# Side-chain swaps in a minibinder against a TIGR01777 family protein

A tyrosine in a surface loop is the landmark of this site on the target, a TIGR01777 family protein from Bacteroidota. Around it lie a second, extended loop and helical patches rich in nonpolar side chains. All structures and outcomes here are predictions, and none comes from a binding experiment.

Target sequence, possibly one domain of the protein: MAKNVLITGGTGLVGQRLSEILLDKGYSISYLTRNKKNATHLHSPQIKLYEWNIKKNEIEQEAIQQADYIIHLAGAGVADEKWTPLRKKEILESRTLSTQLLIDKINNAPNQVQAFVSASAIGYYGLDTGNAWQYENIESQAKDFLAEVVKAWESTIFKTQKVRTVAIRIGVVLSQKGGALEKMAQPVRFYTGAALGSGLQYISWIHIDDLCEIFVKALEDSQMSGIYNGVAPNPVTNEVLTKTIGKVLNRPILPLNVPAFALKLALGEMAGIVLGGNRVSSEKIEKAGYQFKFTKIEEAITDLLA

Starting binder: MTEEDREDLEAFLEALEKAVEEAERKFPEGETALFIIHAQHHAEVVEGALDGDPEIRKAILEYLRKVRKALN

Structure prediction before any mutation:
């Protein structure tokens, strides 16, 4: 009988690709979703749907009972809307309350879950750490909104009892459509590409296939526990990424960067997301035995955009 | 600057302004924010070149030559 993986956020960018990979590996998949209609993207007979309501603290009990593994990807998009107080609450609570609901069922209801693997984020390290390498054992002193969200999220994640628990601090996921790469490539396609701010801020990127394989490894490797950075080995600066996109798309890049003040005027507080960055190490996941398919940014961009 | 260079800068500026207007009309909410920021930045740089800043002018005329090469 195939092992079942229950996925929250399964209809999102990472969740859909991860589901394809898991199905190809012989897993059975179920989704935990707030609305079954939103799961129409995938072949319905292969993926069992269960509902949950985070605000009402409700989850279909069979979802947890039938799961051998849980992958938790759910969370309100950080960059989808302006950061009003209400939106900030949604970003925080969609992560902490959803996680708490899962943890309560894992700890207190009958189940057979062998591993709980949750998304986290490199936002843990703060908006901008310059050139300093960030490792999982660093205790971040960052106090910005996103760092506080991730710290609270990870605190909740590790409330599991007697279940192997892994958190993946996800970097900038590169995918063919949707996500950060599409947004960065769009101006380049239209001959309006330029680096942002100083251009020296690091982007700790990861190809979506490598990220998904790290999640699979976390399910399967009983020696993996705790926190792992989910980033490729060679972070690049904003300038290098922008020029690489230009090279792959055969588009020139303006040698005059977009000024930080223009980004601050247009994006407000959220400008920090694009003006800062982190140089995040993949050493821990590599020492755990993971071998990356994409280590060089040009190869990743070519695979996704060529 | 030559008259041809000025015409090229003015044509590029007009194209950028039209692209921003089209993006704002078709995609009014957030979806195109980064594109609009980039296009407006390019327009401001071209305006600087038209106003006679020689370093900006040189950079932008060289950039436009590369754009034309890429279009061919």
């Amino acid at each position: 009988m195939a092992k079942n993986v229950l996925i929250t956020g399964g209809t999102g960018l990472v969740g859909q690709r991860l589901s394809e990979i898991l199905l190809d590996k012989g897993y059975s998949i179920s989704y935990l979703t707030r609305n079954k209609k939103n799961a129409t993207h995938l072949h319905s007979p292969q993926i069992k749907l269960y509902e949950w309501n985070i605000k009402k603290n409700e989850i279909e009990q069979e979802a947890i009972q039938q799961a051998d593994y849980i992958i938790h990807l759910a969370g309100a998009g950080v960059a989808d809307e302006k950061w009003t107080p209400l939106r900030k609450k949604e970003i925080l609570e969609s992560r902490t309350l959803s996680t708490q609901l899962l943890i309560d069922k894992i700890n207190n209801a009958p189940n057979q879950v062998q591993a709980f693997v949750s998304a986290s984020a490199i936002g843990y390290y703060g908006l901008d750490t310059g050139n300093a390498w960030q490792y999982e054992n660093i205790e971040s002193q960052a106090k910005d909104f996103l760092a506080e969200v991730v710290k609270a999220w990870e605190s909740t994640i590790f409330k599991t009892q007697k279940v192997r628990t892994v958190a993946i601090r996800i970097g900038v996921v590169l995918s063919q459509k949707g996500g950060a790469l599409e947004k960065m490539a769009q101006p380049v396609r239209f001959y309006t590409g330029a680096a942002l701010g100083s251009g020296l801020q690091y982007i700790s990127w990861i190809h979506i296939d490598d990220l998904c394989e790290i999640f699979v490894k976390a399910l399967e490797d009983s020696q993996m526990s705790g926190i792992y950075n989910g980033v490729a080995p060679n972070p690049v600066t904003n300038e290098v990424l922008t020029k690489t996109i230009g090279k792959v798309l055969n588009r020139p890049i303006l040698p005059l960067n977009v000024p930080a003040f223009a980004l601050k005027l247009a994006l407000g507080e959220m400008a920090g997301i694009v003006l800062g960055g982190n140089r995040v190490s993949s050493e821990k996941i590599e020492k755990a035995g993971y071998q990356f398919k994409f280590t060089k940014i040009e190869e990743a961009i070519t695979d996704l955009l060529a | 600057m030559t008259e041809e260079d000025r015409e090229d800068l003015e044509a590029f500026l007009e194209a950028l302004e039209k692209a921003v207007e089209e993006a704002e009309r078709k995609f009014p909410e957030g979806e195109t924010a980064l594109f609009i920021i980039h296009a407006q930045h390019h327009a401001e740089v071209v305006e600087g070149a038209l106003d006679g800043d020689p370093e900006i002018r040189k950079a932008i005329l060289e950039y436009l030559r590369k754009v034309r090469k890429a279009l061919n």

The binder has 72 residues, so every higher residue number belongs to the target. Binder helix 2 lays F35, I37, H38, H41, H42 and V45 across the site, with H38 hydrogen-bonding to the backbone of target A194 and H41 to that of L256 and N257. Helix 3 meets target Y191 and P252–L254. Each step is compared with the current lead, the best design up to that point.

## 1. H38->I

The swap H38->I is predicted to be harmful. In the starting design, H38 rests against target P187, T192, G193 and A194 and bonds to the A194 backbone. Isoleucine has no polar side-chain atom to make such a bond, and the variant cannot be placed reliably on the target. This position probably needs the shape or polarity of the histidine ring.

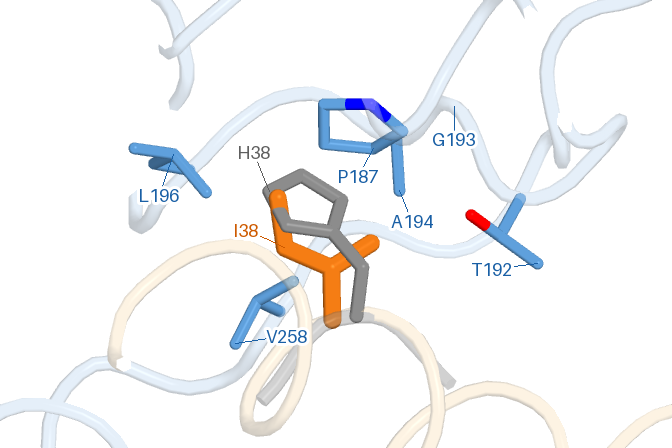
H38->I near target P187, T192, G193 and A194, with the old side chain gray, the new one orange and target residues blue. Here and below, any dashes link polar atoms that lie close in one sampled model; the text follows the consensus of the predictions, so the two can differ.

## 2. A70->V

With A70->V, the design is expected to be a much stronger binder. Alanine at this helix 3 position only grazes target Y191, N250 and P252, whereas valine sits firmly against Y191 and N250. Its two extra methyl groups likely fill a gap beside the tyrosine ring. This variant becomes the current lead.

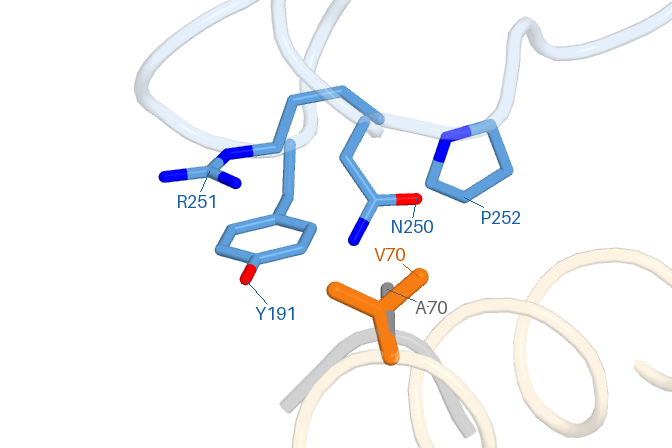
A70->V beside target Y191, N250, R251 and P252.

## 3. G30->I

G30->I is predicted to be very harmful. The glycine, in helix 2, has no lasting contact with the target. Isoleucine reaches target D80 and E81, while binder H42 loses the hydrogen bond it makes to the T192 backbone in the current lead. A nonpolar group is a poor partner for acidic side chains, but these contacts do not establish the cause of the setback.

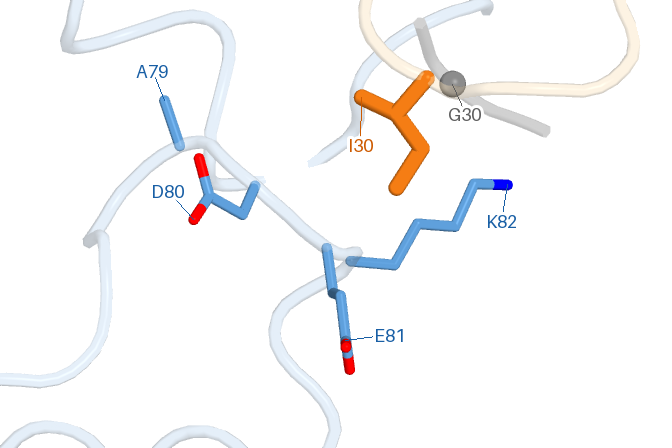
G30->I next to target A79, D80, E81 and K82.

## 4. L34->I/H38->T/H42->Y/V70->T

This variant is expected to be a weaker binder. I34 gains a firm contact with target L196, and T70 hydrogen-bonds to Y191. The shorter T38 touches T192 and V258 but lacks the bond to A194. Y42 bonds to the L256 backbone instead of T192, and binder H41 loses its bonds to L256 and N257. The new hydrogen bonds apparently do not make up for the disrupted histidine network, though no single swap can be blamed.

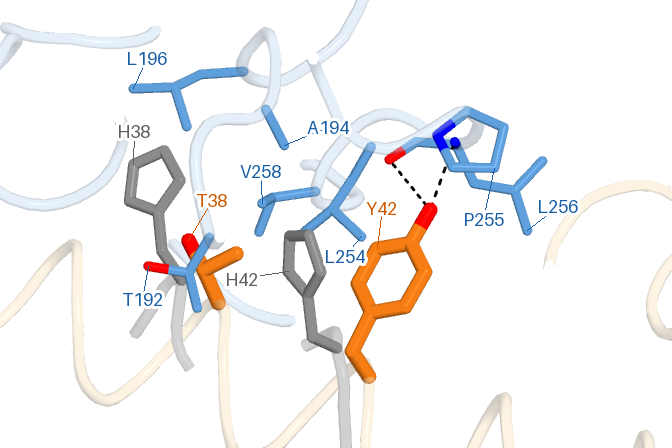
H38->T/H42->Y among target T192, A194, L254, L256 and V258.

## 5. L34->Y/A59->N/I60->L/K66->L

Together these swaps are predicted to be harmful. Y34 presses against target K183, M184, P187 and L196, which leucine only brushes. N59 adds P255 to its L256 contact, and positions 60 and 66 keep their partners. Binder H38, however, leaves G193 and trades its A194 backbone bond for one to T192. The larger ring one helical turn away may displace it.

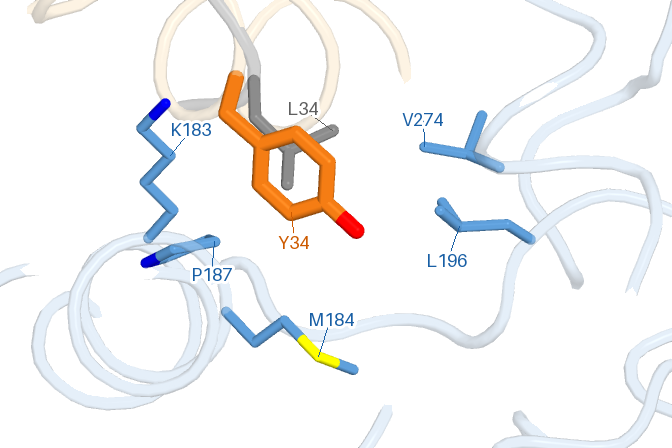
L34->Y against target K183, M184, P187 and L196.

## 6. F35->Q/H38->G/Y63->R/K66->I

The resulting design is expected to be a far weaker binder, and no dependable bound arrangement emerges. In the current lead, F35 covers target Q186 and F190, H38 bonds to A194, Y63 bonds to the Y191 backbone while lying along P252–L254, and K66 touches P252. Removing three rings at once plausibly strips support from both interface helices.

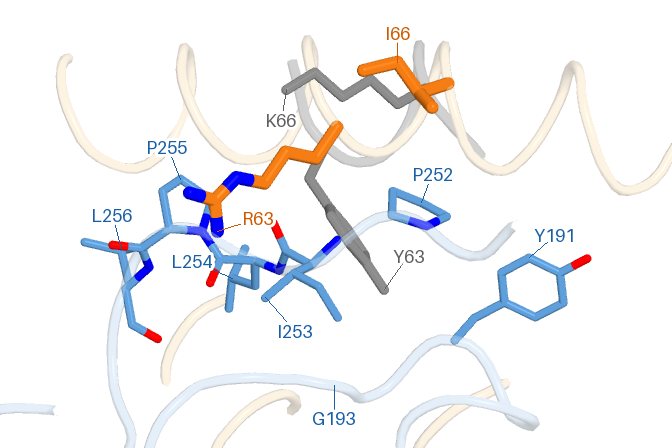
Y63->R/K66->I near target Y191 and P252–L254, with the variant laid onto the earlier design's pose.

## 7. G30->I/I37->V/E55->K

A large harmful effect is predicted for this combination. I30 meets the charged target residues E81 and K82. I37 had contacted L263, A266 and L267, but the smaller V37 reaches only A262, and position 55 remains away from the target. Binder E31 and H38 pick up K183 and V258, respectively, yet H38 again shifts its bond from A194 to T192. That shift and the reduced nonpolar cover may both contribute.

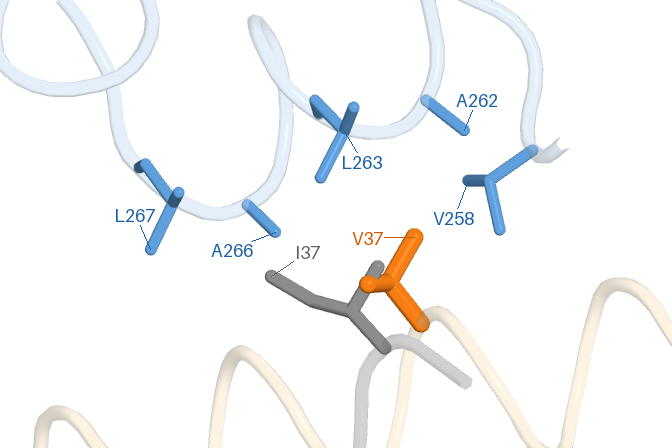
I37->V facing target V258, A262, L263, A266 and L267.

## 8. F27->Y/G30->I/Y63->H

Here the design is expected to be a much weaker binder. Y27, in a binder loop, just skims target Q186, and I30 lies against D80 and E81. H63 keeps the tyrosine's contacts with P252–L254 but makes no bond to the Y191 backbone, and binder H42 loses touch with G193. The missing bond is one possible cause, which cannot be separated from the other swaps.

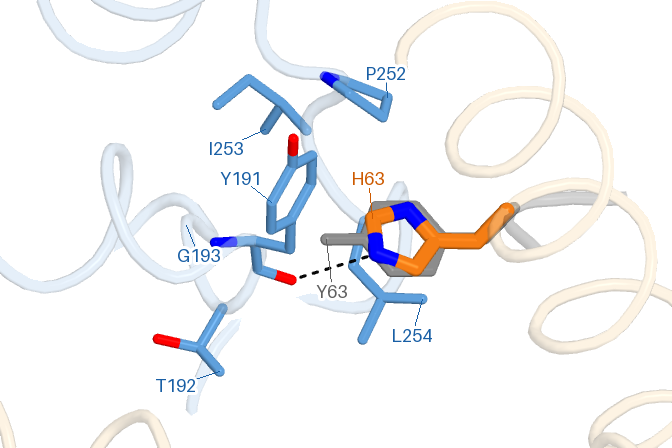
Y63->H between target Y191 and P252–L254.

## 9. L34->F/A59->G/Y63->W

These swaps are predicted to be harmful. F34 settles against target K183 and L196, while G59 gives up the alanine's L256 contact. W63 touches Y191, P252 and L254 without the backbone bond. Binder H38 moves its bond from A194 to T192, and H42 loses its own bond to T192. As in step 5, an aromatic residue at 34 accompanies the H38 shift, although step 7 shows that the shift can arise without one.

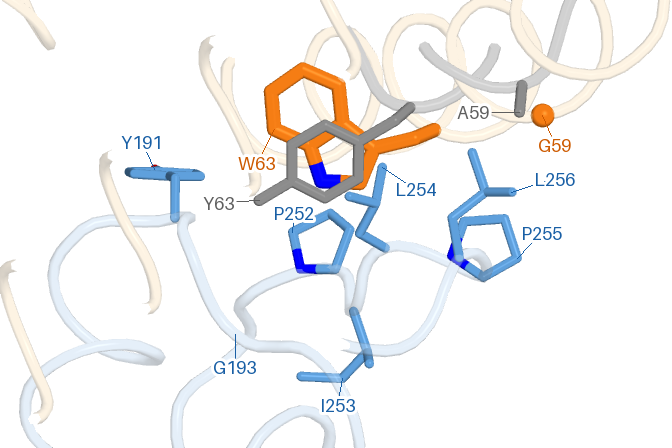
Y63->W/A59->G along target Y191 and P252–L256.

## 10. F12->Y/I37->G/H42->L

A far weaker binder is expected from this set, and its position on the target is uncertain. F12, in helix 1, only grazes target Y191 in the current lead. Glycine at 37 removes the side chain that covers L263, A266 and L267, and leucine at 42 cannot reproduce the histidine's bond to T192. These two losses seem the likelier causes.

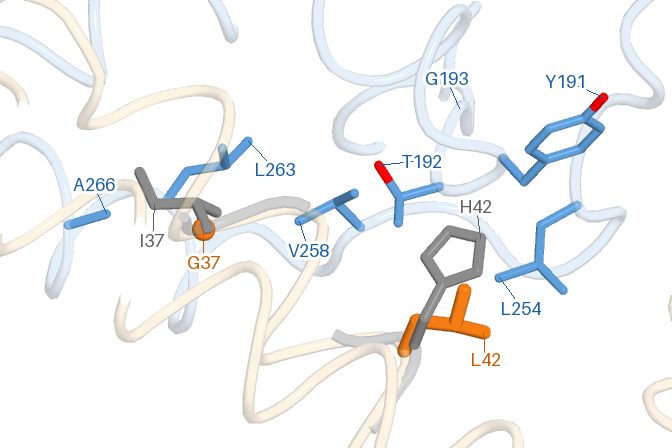
H42->L/I37->G near target T192, G193, L254, L263 and A266.

## 11. G30->I/I37->V/A39->L/Y63->H

This combination is predicted to be helpful. I30 now reaches the nonpolar target residue M270 as well as D80 and E81, and V37 retains L263. L39 rests on T192, which alanine scarcely reaches. H63 preserves both the Y191 backbone bond and the contacts with P252–L254. Binder L34 and V45 gain L196 and L254, respectively, although H42 loses its T192 bond and G193 contact.

Three of these swaps appeared in unfavorable variants, so their effects seem to depend on context. A39->L is the new ingredient and may adjust how helix 2 sits, but it is not tested alone. All four swaps pass into the current lead.

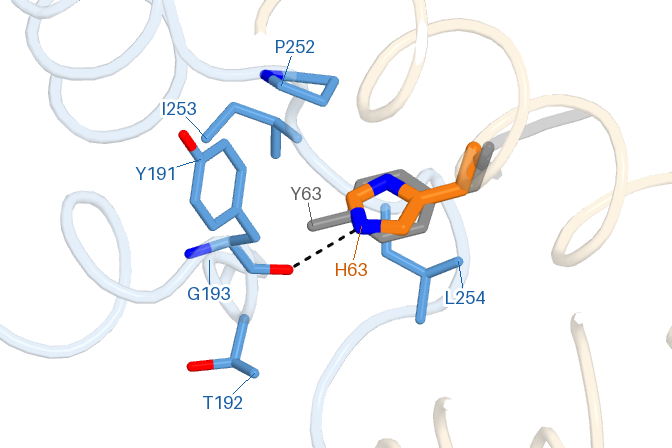
Y63->H beside target Y191, T192, G193 and P252–L254.

## 12. T32->G/E44->S/E55->K

With these swaps, the design is expected to be a stronger binder. None of the three positions holds a steady target contact before or after. Elsewhere, binder V37 moves from target L263 to A262 and A266, and H38 gains V258. The benefit is presumably indirect, perhaps through helix placement or the reduced negative charge. This variant becomes the current lead.

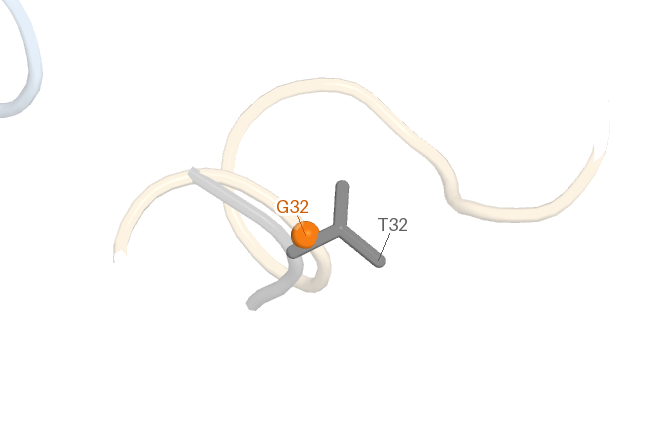
T32->G, with no target residue close enough to be drawn.

## 13. E10->L/L16->V/Q40->K

This set is predicted to be very harmful. Positions 10 and 40 stay clear of the target, and shortening L16 removes only a faint contact with target T192. The contacts do not explain so large an effect. Disturbed packing within the binder is one possibility.

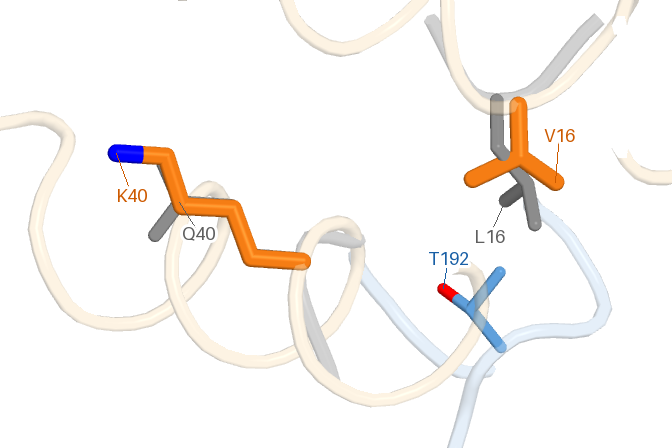
L16->V/Q40->K with target T192.

## 14. F35->T/H63->V/V70->M

The variant is expected to be a much weaker binder. T35 loses target F190 and only brushes Q186 and P187. V63 keeps P252 and L254 but loses I253 and cannot bond to Y191 through its side chain. M70 leaves Y191 to lie along N250–P252. Binder V37 and H38 also lose the contacts gained in step 12. A looser hold around F190 and Y191 is a reasonable explanation.

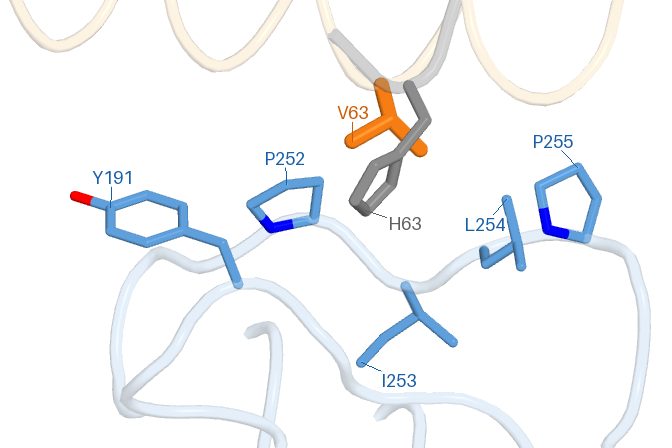
H63->V near target Y191 and P252–P255.

## 15. F12->Y/L16->V/A19->Q

These helix 1 swaps are predicted to be harmful. Y12 only grazes target Y191, V16 loses its faint T192 contact, and Q19 brushes F190 and T192. Such marginal changes explain little. L16->V also appears in step 13, hinting that the leucine supports the binder's fold, but neither step isolates it.

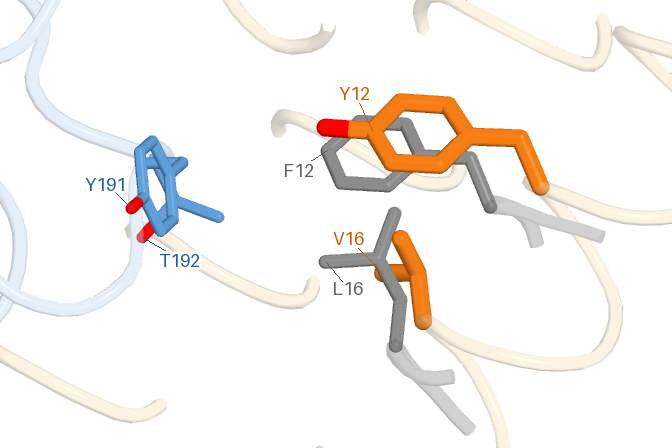
F12->Y/L16->V near target Y191 and T192.

## The resulting design and what the target favors

The best design is the step 12 variant, carrying G30->I/T32->G/I37->V/A39->L/E44->S/E55->K/Y63->H/A70->V. It is expected to be a much stronger binder than the starting design, and its interface is predicted with confidence.

Final binder: MTEEDREDLEAFLEALEKAVEEAERKFPEIEGALFIVHLQHHASVVEGALDGDPKIRKAILEHLRKVRKVLN

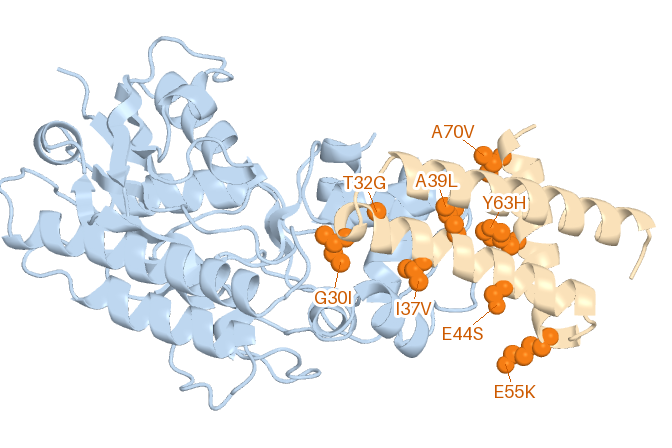
The whole final complex, with the target pale blue, the binder pale orange and side chains that differ from the start shown as orange spheres.

The predictions favor nonpolar packing around side chains that bond to the target's loop backbone. In helix 2, histidines at 38, 41 and 42 bond to A194, L256/N257 and T192, respectively. In helix 3, tyrosine or histidine at 63 can bond to Y191 while covering P252–L254. Valine at 70, beside target Y191, is the one gain shown by a single swap, and binder V67 and L71 also contact that tyrosine.

Around these positions, the favored design keeps an aromatic ring at 35 against target F190 and aliphatic side chains at 34, 37, 39 and 45. Isoleucine at 30 is favored only in the combination where it also reaches M270.

The predictions argue against replacing H38 and, less directly because the swaps came in groups, against replacing H42, shrinking F35 or L16, deleting the side chain at 37 or placing an aromatic ring at 34. Added contact is not favored when it comes with the loss of the H38 bond to A194 or the position 63 bond to Y191.